# Designing an antibody Fv against RBM12

The target is human RNA-binding protein 12 (RBM12).

Target sequence: FCVYLKGLPFEAENKHVIDFFKKLDIVEDSIYIAYGPNGKATGEGFVEFRNEADYKAALCRHKQYMGNRFIQVHPITK

Starting Fv, numbered sequentially along each chain: VH: QVQLVQSGAEVKKPGASVKVSCKASGYTFTSYYMNWVRQAPRQGLEWMGMIQPSEDETNYAQKFKDRVTMTRDTSTSTVYMELSSLRSEDTAVYYCARSGWDTGDYYFDYWGQGTLVTVSS VL: DIVMTQTPLSLSVTPGQPASISCRSSESLLHNDGETYFYWYLHKPGQPPQLLIYLGSNRASGVPDRFSGSGSGTDFTLKISRVEAEDVGVYYCMQSIELPDTFGGGTKVEIK

Every structure and binding outcome described here is predicted by computation rather than measured.

## CDR-L1 and CDR-H2

Problem: Suppose someone claims that the VL H31M variant is a better predicted binder than its parent, the starting design. Do you agree?

Solution: Disagree; it is predicted to be about equal. In CDR-L1, histidine rests against target G7 and F70 and hydrogen bonds to the F70 backbone. Methionine keeps the packing but loses the bond, while VL N32 gains bonds to the backbone of target G7 and T42. These and other shifts may offset one another. The parent stays unchanged.

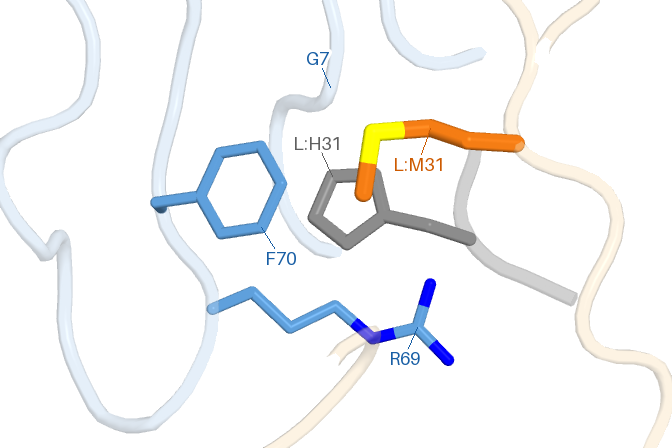
VL H31M is shown near target G7, R69 and F70, with the old side chain gray, the new one orange and target residues blue. Only one of the repeated predictions is pictured each time, with dashes for its possible hydrogen bonds; the description keeps to bonds found in a majority of the models.

Problem: Is predicted binding impaired by VH E55Y, in CDR-H2?

Solution: Yes, it is impaired in the model. The glutamate only grazes target R61, yet with tyrosine the complex cannot be placed reliably. So faint a contact does not explain the loss. VH E55 stays.

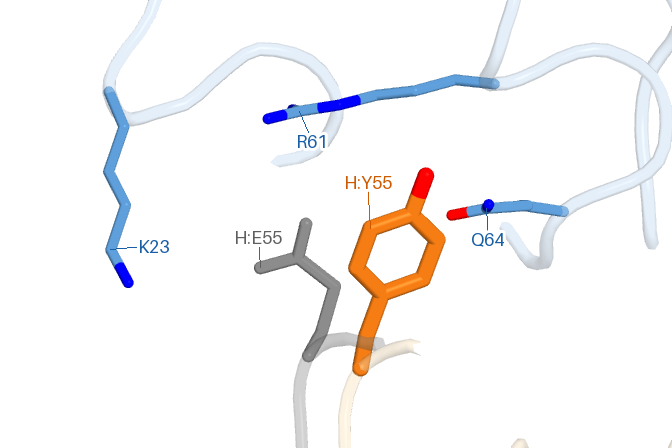
VH E55Y is shown with target K23, R61 and Q64.

Problem: In predicted binding, is the VL H31Y variant an improvement on the parent or a regression?

Solution: It is a predicted improvement. Like histidine, tyrosine lies against target F70 and bonds to its backbone, but its other packing partner shifts from target G7 to Q72. Its neighbours adjust: VL N32 trades contacts with target G7 and L8 for a bond to Q72, while target K63 gains a salt bridge with VL D33 and a hydrogen bond with VL Y37. A larger ring that can still hydrogen bond may seat the loop better than histidine or methionine does. This variant becomes the parent.

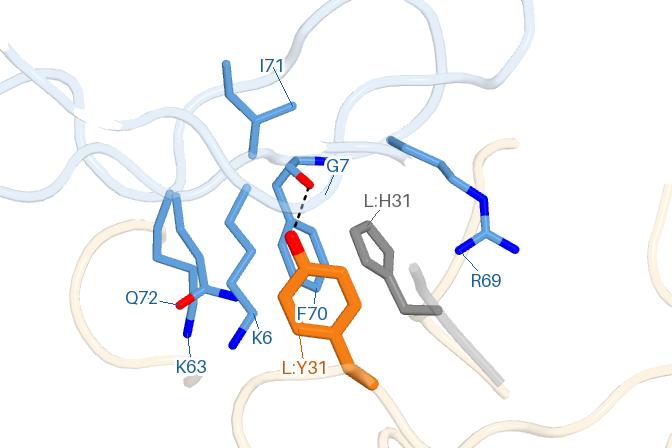
VL H31Y is shown with target residues including G7, K63, F70 and Q72.

Problem: Is VL N32I, next along CDR-L1, a neutral mutation as far as predicted binding goes?

Solution: Yes, it is computed to be neutral. Asparagine's hydrogen bond to target Q72 gives way to isoleucine packing against target K6 and Q72. The new nonpolar contact plausibly repays the lost bond and no more. The mutation is not carried forward.

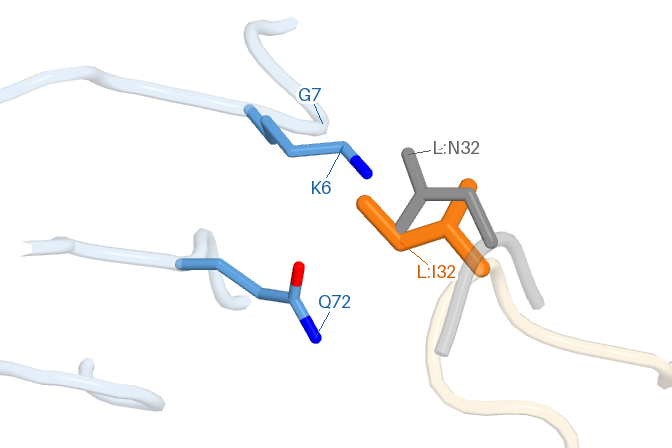
VL N32I is shown with target K6, G7 and Q72.

## CDR-L3 and CDR-L1

Problem: The claim is that VL E98Q, in CDR-L3, makes a better predicted binder than the parent. Agree or disagree?

Solution: Disagree; the two are predicted to be about equal. Glutamate touches target N68 and forms a salt bridge with target R69. Glutamine replaces these with a hydrogen bond to the same arginine, suggesting that a polar partner suffices even without a charge. The parent keeps VL E98.

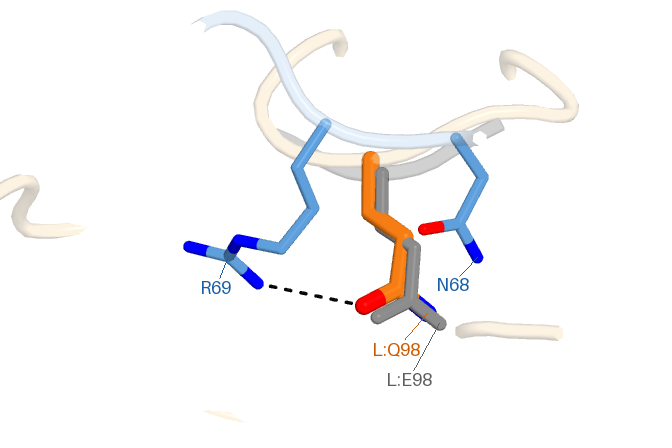
VL E98Q is shown with target N68 and R69.

Problem: Does VL Y37R, in CDR-L1, impair modelled binding?

Solution: Yes, and the predicted loss is large. Tyrosine hydrogen bonds to target K63 and leans on target F70, whereas the arginine variant yields no trustworthy binding arrangement. Removing an aromatic partner for the phenylalanine while bringing a positive charge near the lysine is a likely cause. VL Y37 is retained.

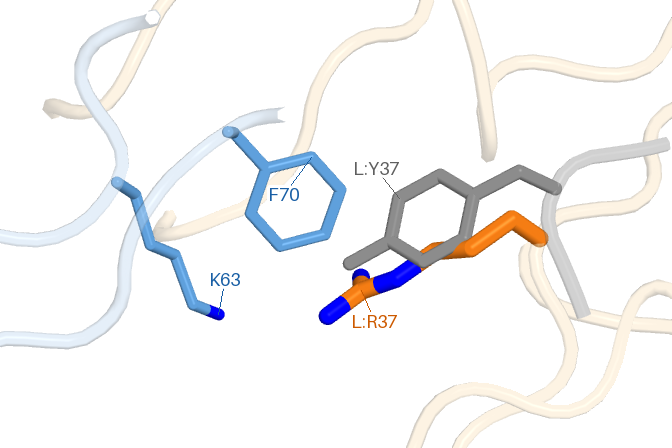
VL Y37R is shown with target K63 and F70.

Problem: Compared with the parent, is VL L99M in CDR-L3 an improvement or a regression in predicted binding?

Solution: It is a large predicted regression. Leucine nestles against target Y65 and N68, and its backbone hydrogen bonds to that of N68. With methionine, the placement of the Fv becomes uncertain. Both side chains are hydrophobic, so shape may be what matters: branched leucine could hold the backbones together in a way that longer, more flexible methionine cannot. VL L99 stays.

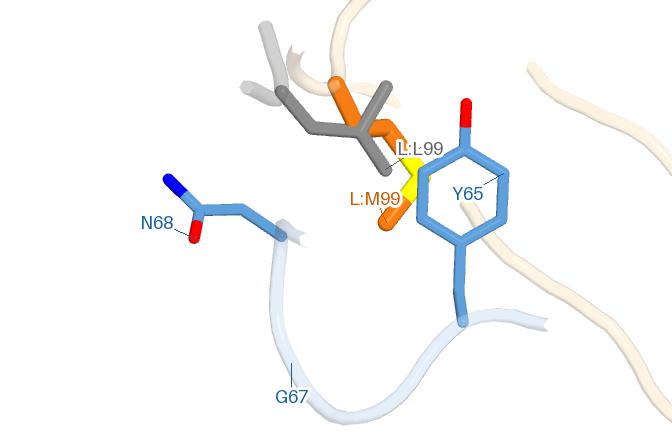
VL L99M is shown with target Y65, G67 and N68.

Problem: Is VL N32T neutral for predicted binding?

Solution: No, it is expected to be beneficial. Threonine preserves asparagine's hydrogen bond to target Q72 and adds one from its own backbone to target K6. Isoleucine also branches close to the backbone but brings no gain, so the advantage may lie in combining a compact shape with a hydroxyl. VL N32T joins VL H31Y in the parent.

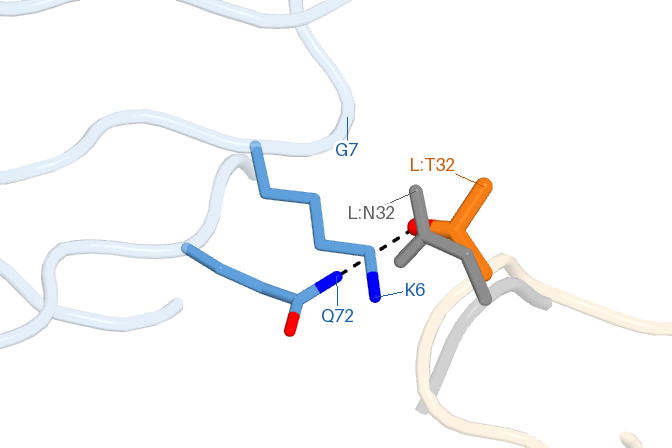
VL N32T is shown with target K6, G7 and Q72.

## Around target Y65

Problem: Consider the claim that VL D101R, in CDR-L3, is predicted to bind better than the parent. Do you agree?

Solution: Disagree; it is predicted to bind worse. Aspartate has no consistent contact with the target, while arginine hydrogen bonds to target Y65, and VL E27 gains a salt bridge with target R69. These added contacts do not explain the decline; perhaps a long, positively charged side chain is costly to accommodate here. The mutation is dropped.

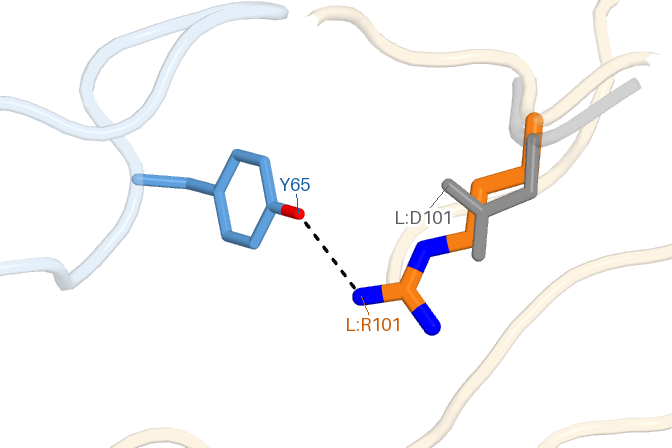
VL D101R is shown with target Y65.

Problem: Is predicted binding impaired by VL D101Q?

Solution: No, it is preserved in the model. Unlike aspartate, glutamine reaches target Y65 with a hydrogen bond, and VH Y33 and VH W101 gain bonds to target Q64. An uncharged side chain seems better tolerated than arginine, but more hydrogen bonds need not make a better design. The parent is unchanged.

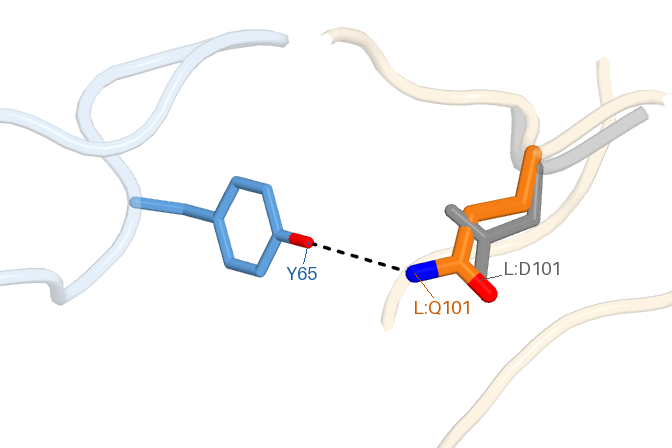
VL D101Q is shown with target Y65.

Problem: In terms of predicted binding, is VH Y33I, in CDR-H1, a step up or a step down from the parent?

Solution: Neither; it is computed to perform on par. Tyrosine sits against target Y65, whereas isoleucine makes no lasting target contact. Around target K63, VH T103 and VL Y37 gain contacts and VH Y106 loses one. The ring's packing therefore appears dispensable, or is compensated. The parent keeps VH Y33.

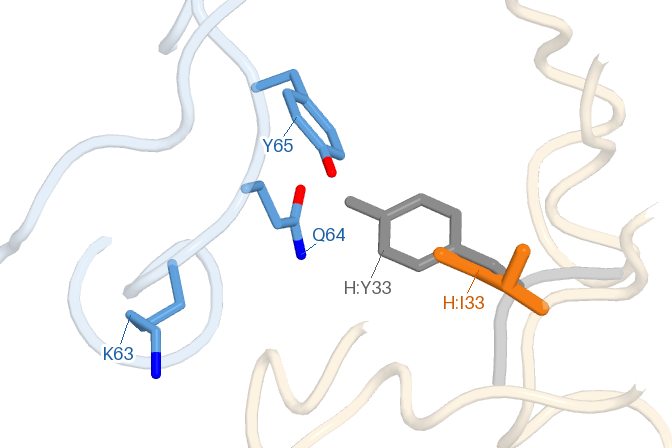
VH Y33I is shown with target K63, Q64 and Y65.

Problem: Is VL D101Y a neutral mutation as far as modelled binding goes?

Solution: No, it is predicted to be beneficial. Tyrosine makes the hydrogen bond to target Y65 that aspartate lacks. VH W101 gains bonds to target Q64 and the VH G104 backbone bonds to target K63, although that lysine loses its packing with VH Y106 and its salt bridge with VL D33.

Arginine and glutamine also bond to target Y65, and the same VH gains accompany the neutral VL N32I, so these bonds alone are unlikely to explain the result. A rigid, uncharged ring may simply fill this space better. VL D101Y is carried into the parent.

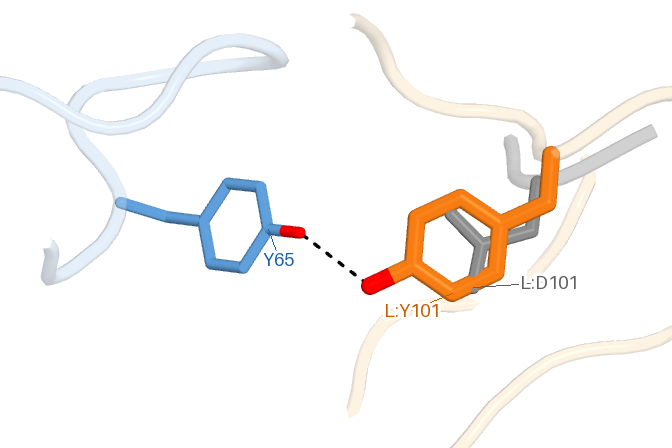
VL D101Y is shown with target Y65.

## Around target F70

Problem: The claim is that VL I97T, in CDR-L3, gives a better predicted binder than the parent. Agree or disagree?

Solution: Disagree; it is predicted to bind far worse. Isoleucine only brushes target N68, R69 and F70, yet the threonine variant has no dependable docked structure. Those light contacts do not account for so large a loss. The hydrophobic side chain may instead support the shape of the binding loops. VL I97 remains.

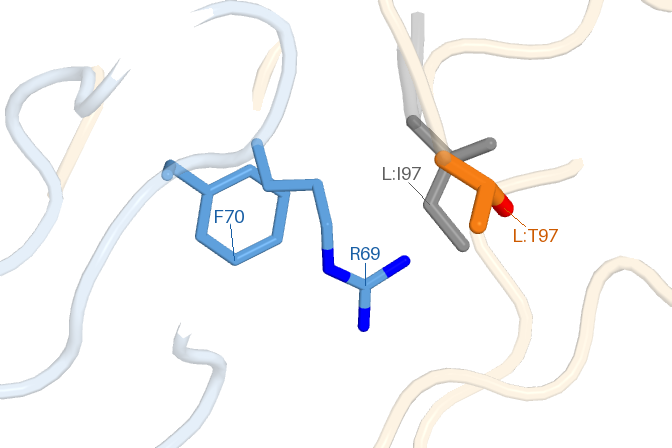
VL I97T is shown with target R69 and F70.

Problem: Does VH Y106L, in CDR-H3, impair predicted binding?

Solution: Yes, it is expected to be impaired. Tyrosine spans target Y65 and F70 and hydrogen bonds to the backbone of target K63. Leucine keeps only the F70 contact. VH W101 also loses its bonds to target Q64, and VL Y37 its packing against target K63. Leucine probably lacks the reach and the hydroxyl to tie this patch together. VH Y106 stays.

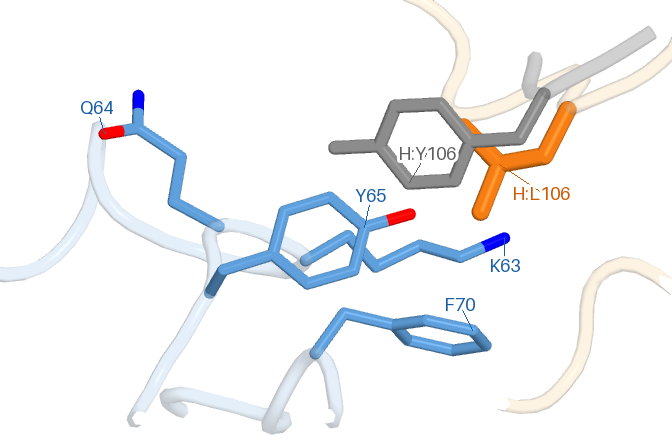
VH Y106L is shown with target K63, Q64, Y65 and F70.

## The whole interface

The best design in the series is VL H31Y + VL N32T + VL D101Y. It is predicted to bind far better than the starting Fv, with moderate confidence in the modelled interface.

Final sequence: VH: QVQLVQSGAEVKKPGASVKVSCKASGYTFTSYYMNWVRQAPRQGLEWMGMIQPSEDETNYAQKFKDRVTMTRDTSTSTVYMELSSLRSEDTAVYYCARSGWDTGDYYFDYWGQGTLVTVSS VL: DIVMTQTPLSLSVTPGQPASISCRSSESLLYTDGETYFYWYLHKPGQPPQLLIYLGSNRASGVPDRFSGSGSGTDFTLKISRVEAEDVGVYYCMQSIELPYTFGGGTKVEIK

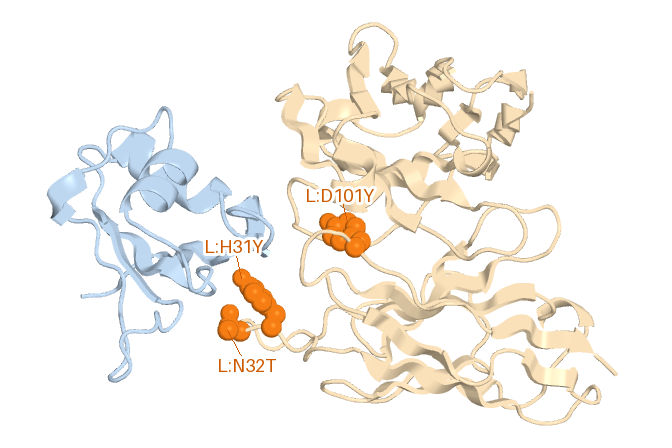
The final complex is shown with the target pale blue, the binder pale orange and the side chains that differ from the start as orange spheres.

The predictions favor tyrosines that both pack and hydrogen bond around target K63, Y65 and F70, placed at VL 31, VL 37 and VH 106, with another at VL 101 bonding to target Y65. They favor a small polar threonine at VL 32, facing target K6 and Q72, and branched hydrophobic residues in CDR-L3: leucine at VL 99 against target Y65 and N68, and isoleucine at VL 97.

Target R69 accepts either glutamate or glutamine at VL 98, and VH 33 tolerates isoleucine. VH M50 and VH W101 contact target Y65 and Q64 respectively, but no variant tests them.

The predictions disfavor arginine at VL 37 or VL 101, tyrosine at VH 55 and leucine at VH 106. They also warn against seemingly mild mutations in CDR-L3, where VL L99M and VL I97T each carry a large cost in modelled binding.